Designing a nanobody against a Devosia response regulatory domain

A loop glycine, with no side chain to shield its backbone, lies at the heart of this site on a response regulatory domain-containing protein from unclassified Devosia. The structures and binding changes described here are all computed, with nothing measured at the bench.

Target: MTTLAGKHILVLEDEYLLAMEVVDALEELGAVVVGPAHRIDVALGLLDGSRMDAALLDVNIGGLPSTPVAKRLQDLGIPIVYATGYGVQADVAPGSAIIDKPYTLEQMSAALFTAINGR

Starting nanobody: QVQLQESGGGLVQAGGSLKLSCTASGLTIEYKQMGWFRQIARKKREFVASITPDLGITNYLDSVKGRFIISRDDAKNTLYLQMNSLKPEDTAVYYCAASFNFSPRPRESKADYWGQGTQVTVSS

Predicted complex (target, then binder):
Amino acid sequence: MTTLAGKHILVLEDEYLLAMEVVDALEELGAVVVGPAHRIDVALGLLDGSRMDAALLDVNIGGLPSTPVAKRLQDLGIPIVYATGYGVQADVAPGSAIIDKPYTLEQMSAALFTAINGR
Amino acid sequence: QVQLQESGGGLVQAGGSLKLSCTASGLTIEYKQMGWFRQIARKKREFVASITPDLGITNYLDSVKGRFIISRDDAKNTLYLQMNSLKPEDTAVYYCAASFNFSPRPRESKADYWGQGTQVTVSS
Repeated sequence: MTTLAGKHILVLEDEYLLAMEVVDALEELGAVVVGPAHRIDVALGLLDGSRMDAALLDVNIGGLPSTPVAKRLQDLGIPIVYATGYGVQADVAPGSAIIDKPYTLEQMSAALFTAINGR
Repeated sequence: QVQLQESGGGLVQAGGSLKLSCTASGLTIEYKQMGWFRQIARKKREFVASITPDLGITNYLDSVKGRFIISRDDAKNTLYLQMNSLKPEDTAVYYCAASFNFSPRPRESKADYWGQGTQVTVSS
């Protein structure tokens, strides 16, 4: 519990089993998970009133781009790590961290750590 | 300012029913995991029931399953607990809770906001 301890991390991922694995890994690293949200409207609702240190966003949620959530996070100054599918081109904010699916939990945690601390 | 306000507690005879309400202000319950906990005197607060926002999954303490029904009215920003076939062992202070963490195994430590509690007393 050394790299993400006490950090509040939003998870937006429509694939249920992956979301649960991500939550388990983040909690083992000491993070406080916000969500996981499986829909864009739920993620937007969580941004009101929750402390947020970083977000892990799937680029595409149920066939829709996660862009509305990303824009709100950018307006709030919250760093984003995008997860993209193999071969999928995505319109992500310049300078955002991107990890490719399938990713390891080490790749995910390192990207989040860098996004929070390496600005 | 977030507030959760419970109502509907009281004294009831064994076998009776009560319906608890929890109305939120400063917080939209539609996008939160909502739940009920209870504290029996001199014991730790225990989980009673929860409902998730995006899938509507309900969970219940085994001893209340089939007797208690959690529900929500998002338009009224209100959470409910219908308590049927009440037993003296159900006597407790009941607390409404809201969480930004949607754990399938809700825990007291995961709740972000709490109500003041409402007393339920079941006489034998």

Numbering runs sequentially along each chain rather than by an antibody scheme. Mutated residues belong to the binder, and their contact partners to the target. Each mutant is compared with its parent, the best design so far.

Lys32, in the binding loop CDR1, only grazes the target's Gly45 and Leu46. Is K32Y worth making?

Result: Not for binding, where little change is expected, so the parent stays. Tyr32 settles against Leu46 while the binder's Phe100 loses that contact, perhaps an even trade.

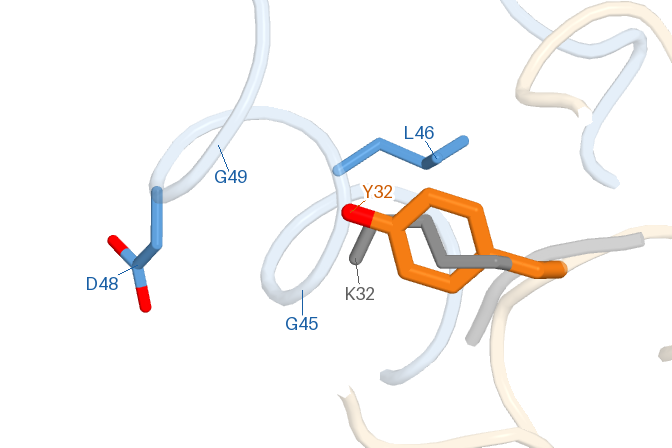
K32Y near target Gly45, Leu46 and Asp48, with the old side chain gray, the new one orange and the target blue. Here and below, any dashes link polar atoms that lie close in one sampled model; some don't hold up in repeat predictions, and the text doesn't count them.

Asn101, in CDR3, hydrogen-bonds to Glu27 and the backbone of Val33. Does N101L send binding up, down or nowhere?

Result: Up, by prediction, and N101L carries forward. Leu101 rests against Val33, and the binder's Phe100 gains contact with Val34. Nonpolar packing along this target strand may outweigh the lost hydrogen bonds.

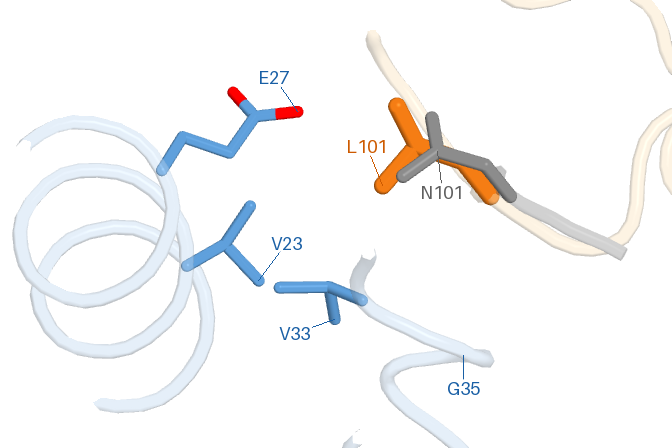
N101L beside target Glu27 and Val33.

Phe102, in CDR3, pairs backbones with the central glycine, Gly35, and covers Pro36, Val42 and Leu46. Does F102L improve binding?

Result: No, predicted binding declines sharply. No reliable pose emerges; in this parent, leucine may fill the nonpolar patch too poorly.

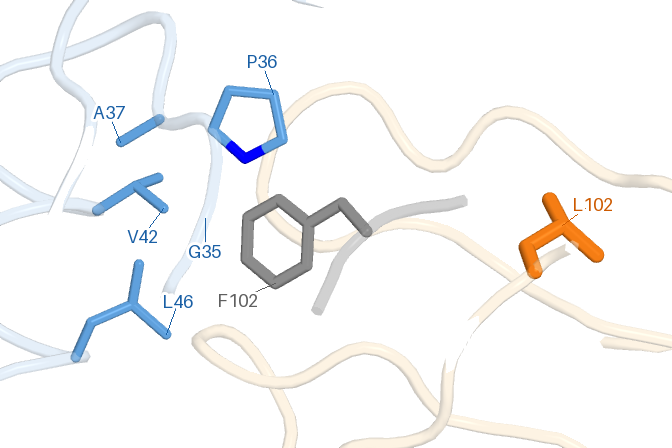
F102L overlaid on the parent's pose, near target Pro36, Val42 and Leu46.

In CDR2, Pro53 brushes Arg39 and Val42, and Leu55 meets His38. In CDR3, Phe100 contacts Val34, Gly35, Leu46, Gly49 and Ser50, and Leu101 touches Val33. Is P53Q/L55D/F100Y/L101I a stronger binder?

Result: No, it is predicted to be far weaker and cannot be placed with confidence. Added polarity may spoil the packing, but no single mutation can be blamed.

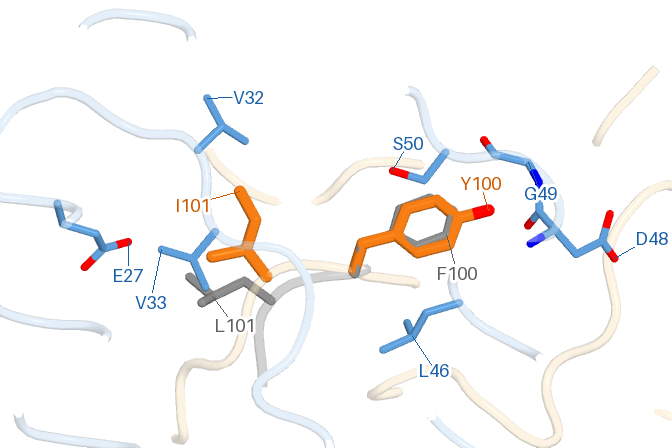
F100Y/L101I on the parent's pose, near target Val33, Leu46 and Ser50.

Asp54, in CDR2, hydrogen-bonds with His38 and Arg39 and leans on Val42. Would D54E bind better or worse than the parent?

Result: Much worse, the prediction says, with no dependable pose. The charge is unchanged, so the extra length may fit badly in this parent.

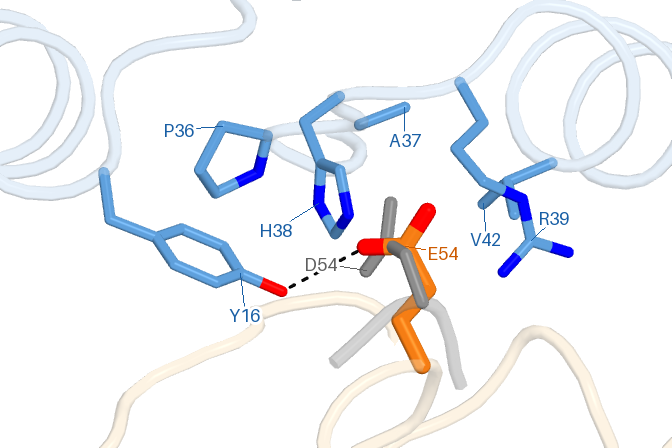
D54E beside target His38, Arg39 and Val42.

The binder's Pro53 and Asp54 face Arg39 and Val42, while its Phe100 and Phe102 hold Gly35 and Leu46. Is P53Q/D54Q/F100N/F102L positive, negative or null for affinity?

Result: Most likely negative, with a large predicted loss. The pose is uncertain, though removing both rings and an acid plausibly weakens the grip of both loops.

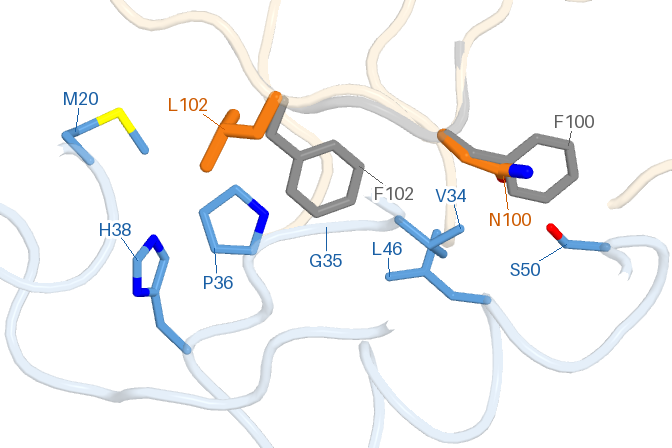
F100N/F102L on the parent's pose, near target Val34, Gly35 and Leu46.

Lys32 now hydrogen-bonds to the Gly45 backbone, while Phe100, Leu101 and Phe102 line the target from Val33 to Pro36. Is K32Y/F100R/L101N/F102L worth trying?

Result: Probably, yes. A gain is predicted, and this becomes the parent. Tyr32 touches Leu46 and hydrogen-bonds to Asp48, Arg100 reaches the Arg51 backbone, and Asn101 recovers Glu27. The backbone pairing with Gly35 survives. Elsewhere, binder Tyr113 bonds to Asp48 and Ser50, and binder Arg105 forms a salt bridge with Asp24. These polar links may explain why F102L, damaging alone, is tolerated here.

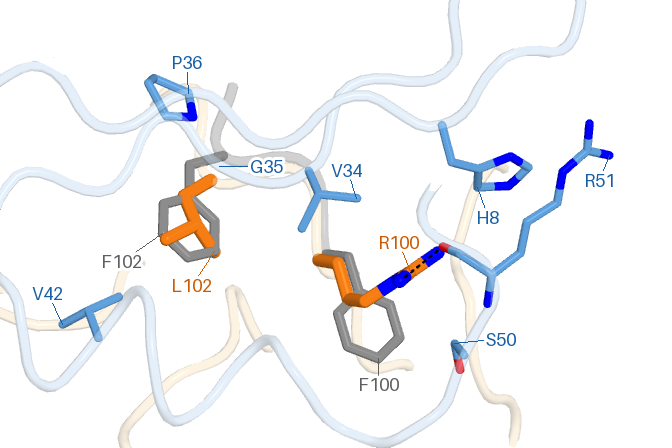
F100R/F102L with target Val34, Gly35, Pro36 and Arg51.

Asp54 now forms a salt bridge with Arg39. In CDR3, Asn101 bonds to Glu27, Ser103 skims the surface around Met20, and Tyr113 bonds to Asp48 and Ser50. Which way does D54M/N101V/S103D/Y113L move binding?

Result: Steeply down in the prediction, with no trustworthy pose. The new nonpolar side chains cannot make those bonds, and Asp103 may be repelled by the target's acidic helix.

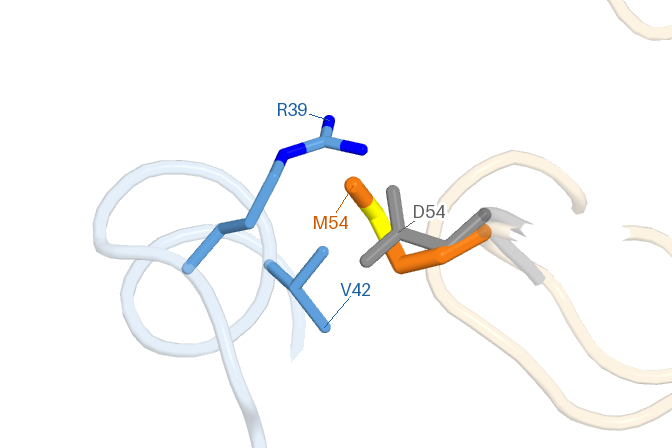
D54M on the parent's pose, near target Arg39 and Val42.

Asp54 pairs with Arg39 and Ser103 makes only glancing contact, while CDR3's Lys110 and Ala111 have no steady partner. Does D54E/S103R/K110L/A111V improve on the parent?

Result: Yes, predicted binding improves, and all four mutations carry forward. Arg103 forms salt bridges with Asp24 and Glu27, and Glu54 hydrogen-bonds to the backbones of His38 and Arg39. Leu110 hardly reaches the target, and Val111 stays clear. Matching the helix's charge may help, although the credit cannot be divided. D54E hurt on its own earlier, so its value seems to depend on context.

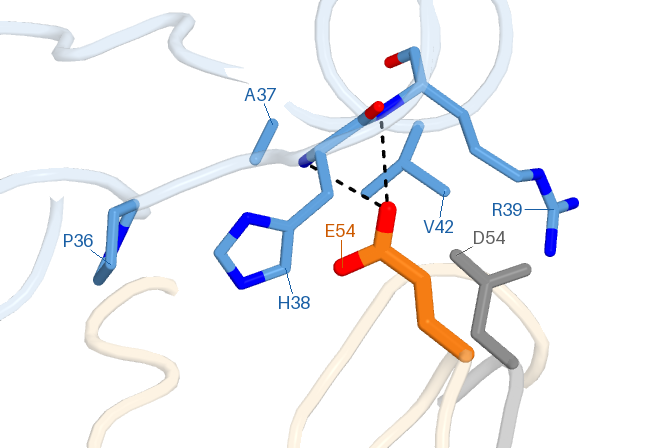
D54E among target Ala37, His38, Arg39 and Val42.

Tyr32 lies against Leu46 and bonds to Asp48. Does Y32K make a stronger binder?

Result: No, it is predicted to be weaker. Lys32 bonds to the Gly45 backbone and forms a salt bridge with Asp48, but gives up Leu46. In this parent, the ring's packing appears to be worth more.

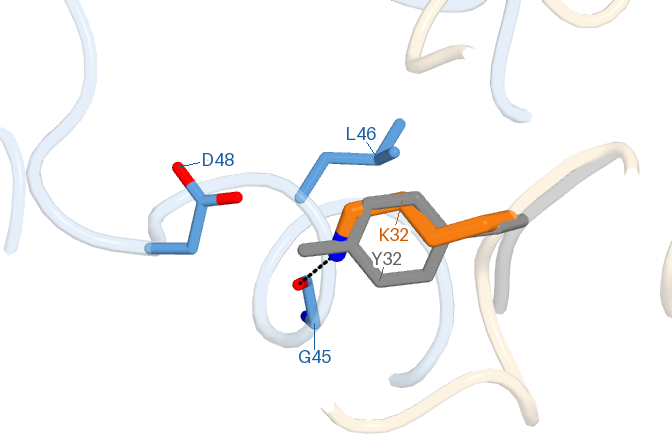
Y32K beside target Gly45, Leu46 and Asp48.

Tyr32 and Tyr113 both bond to Asp48, Leu55 touches Tyr16, and CDR3's Arg107 pairs with Glu27. Would Y32S/L55F/R107G/Y113F bind better or worse?

Result: Far worse, as modelled, and without a settled pose. Losing the Tyr32 ring, the Arg107 charge and the Tyr113 hydroxyl could each contribute.

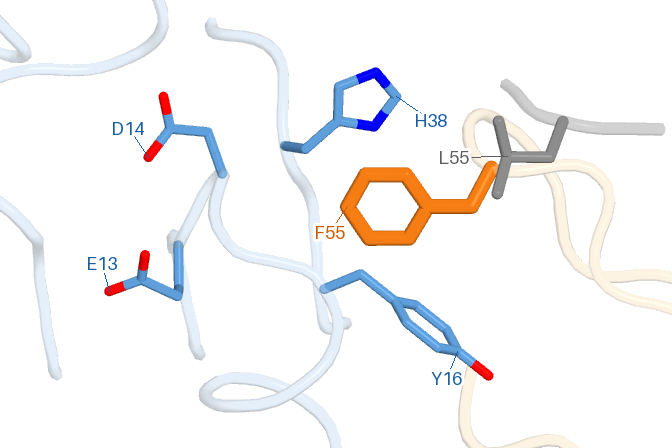
L55F near target Tyr16 and His38.

Glu54 bonds to the backbones of His38 and Arg39. How does E54K rate for affinity?

Result: Most likely negative, with a large computed drop. Lys54 finds a salt bridge with Asp41, but loses the backbone bonds and brings a positive charge close to Arg39, which probably repels it.

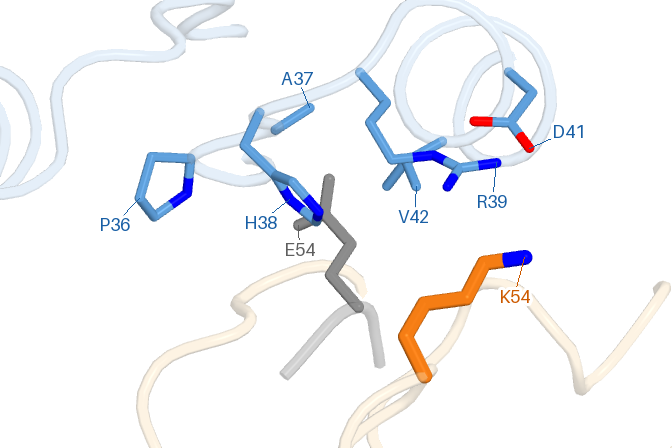
E54K with target His38, Arg39 and Asp41.

CDR1's Tyr31 covers Asp41, Val42 and Gly45, and Arg100 bonds to Gly35 and Arg51. CDR2's Ile57 and CDR3's Pro104 just reach Tyr16. Is Y31F/I57F/R100L/P104V worthwhile?

Result: Probably not, as binding is predicted to fall heavily. Leucine cannot replace arginine's side-chain hydrogen bond, but without a credible pose the cause remains open.

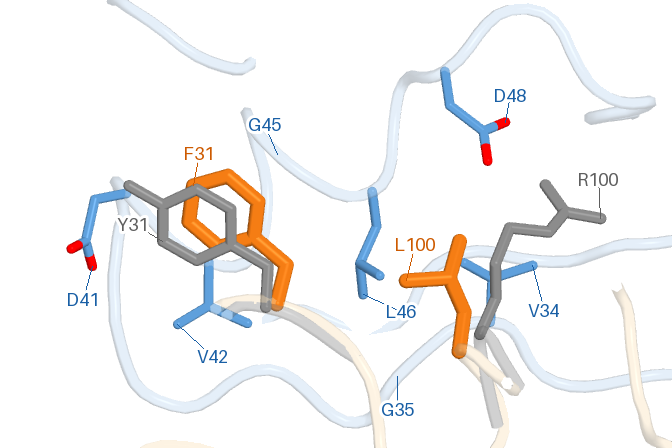
Y31F/R100L on the parent's pose, near target Val34, Asp41 and Leu46.

Arg103 forms salt bridges with Asp24 and Glu27, and Arg107 with Glu27. Is binding up, down or flat with R103L/R107W?

Result: Down, by a wide predicted margin. Leu103 nestles against Met20 and Pro36, while Trp107 finds no lasting partner. Binder Arg105 picks up Glu27, but neither that nor the new packing seems to replace the original salt bridges.

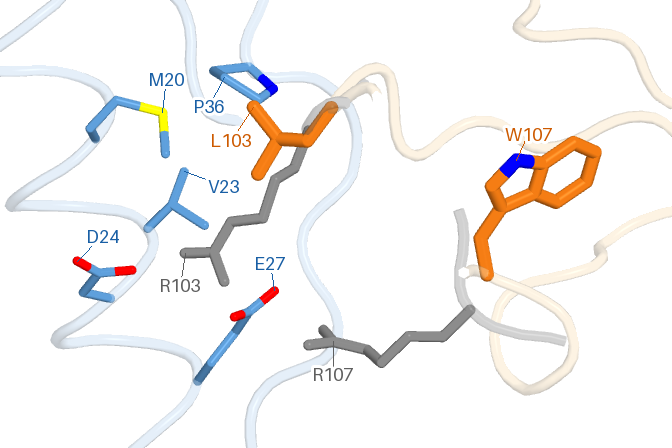
R103L/R107W with target Met20, Asp24 and Glu27.

Tyr32, Arg100 and Leu102 all touch the target's Leu46, while Arg103 holds its acidic helix. Does Y32S/R100Q/L102I/R103V improve binding?

Result: No, a severe decline is predicted, and the binder's placement is unclear. It may suffer from both thinner packing and lost positive charge.

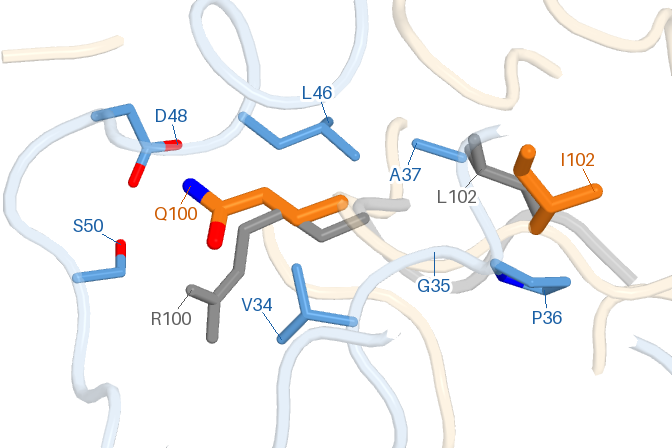
R100Q/L102I on the parent's pose, near target Gly35, Pro36 and Leu46.

Tyr32 bonds to Asp48, Glu54 to His38 and Arg39, Leu102 to Gly35, and Arg103 to Asp24 and Glu27. Is Y32F/E54D/L102F/R103G stronger?

Result: No, it is expected to be much weaker, with no convincing pose. Asp54 and Phe102 served in earlier parents, which casts suspicion on the lost hydroxyl and the flexible glycine, though neither is tested alone.

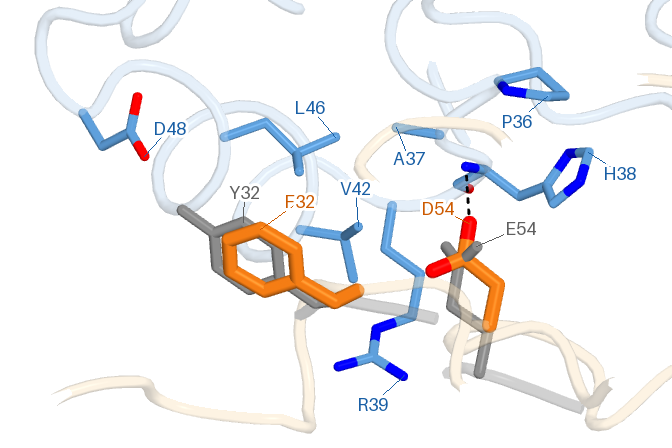
Y32F/E54D with target His38, Arg39, Leu46 and Asp48.

Pro106 and Asp112, both in CDR3, make no steady contact with the target. Would P106M/D112N bind better or worse?

Result: Better, according to the prediction, and both mutations are kept. Neither new side chain engages the target. Binder Glu54 adds contact with Ala37, but the contacts do not really explain the gain.

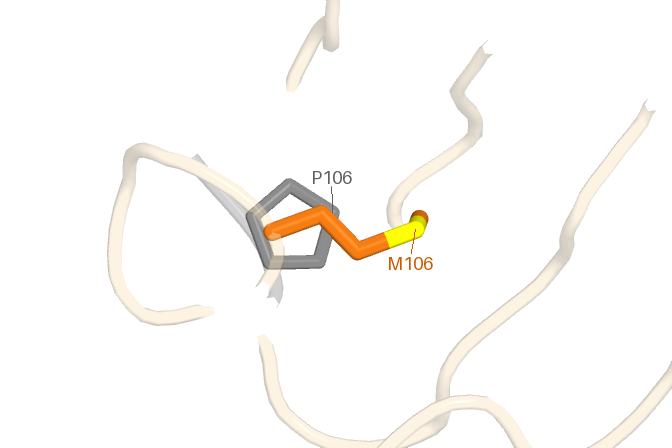
P106M, with no target residue close enough to draw.

That mutant is the best overall, with a confidently modelled interface and far better predicted binding than the start. It carries K32Y/D54E/F100R/F102L/S103R/P106M/K110L/A111V/D112N, with position 101 back at its original asparagine.

Final nanobody: QVQLQESGGGLVQAGGSLKLSCTASGLTIEYYQMGWFRQIARKKREFVASITPELGITNYLDSVKGRFIISRDDAKNTLYLQMNSLKPEDTAVYYCAASRNLRPRMRESLVNYWGQGTQVTVSS

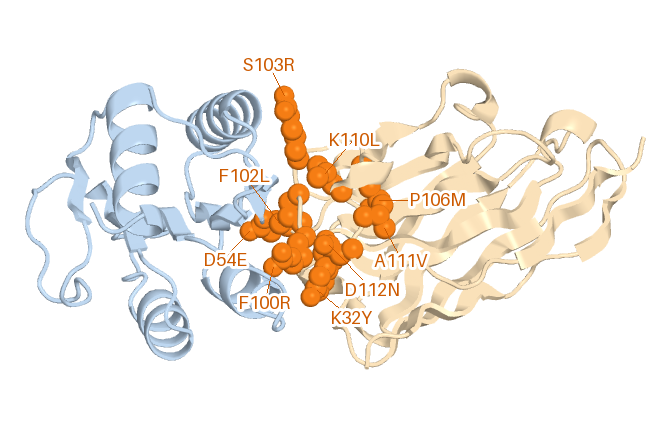
The final complex, with the target pale blue, the binder pale orange and side chains that differ from the start as orange spheres.

The predictions favor a binder whose positions 100 and 102 pair backbones with the target's Gly35 while their side chains cover Val34, Pro36 and Leu46. Arginine and leucine do this in the best design, though leucine succeeds only alongside other changes. Around that core, they favor binder arginines at 103 and 107 facing Asp24 and Glu27, a tyrosine at 31 lying on Val42, and tyrosines at 32 and 113 bonding to Asp48. Position 54 does best with an acid beside the target's His38 and Arg39, its preferred length apparently set by the rest of the design.

The predictions argue against a positive charge at 54, against replacing both helix-facing arginines with nonpolar residues, and against stripping several hydrogen-bonding side chains at once.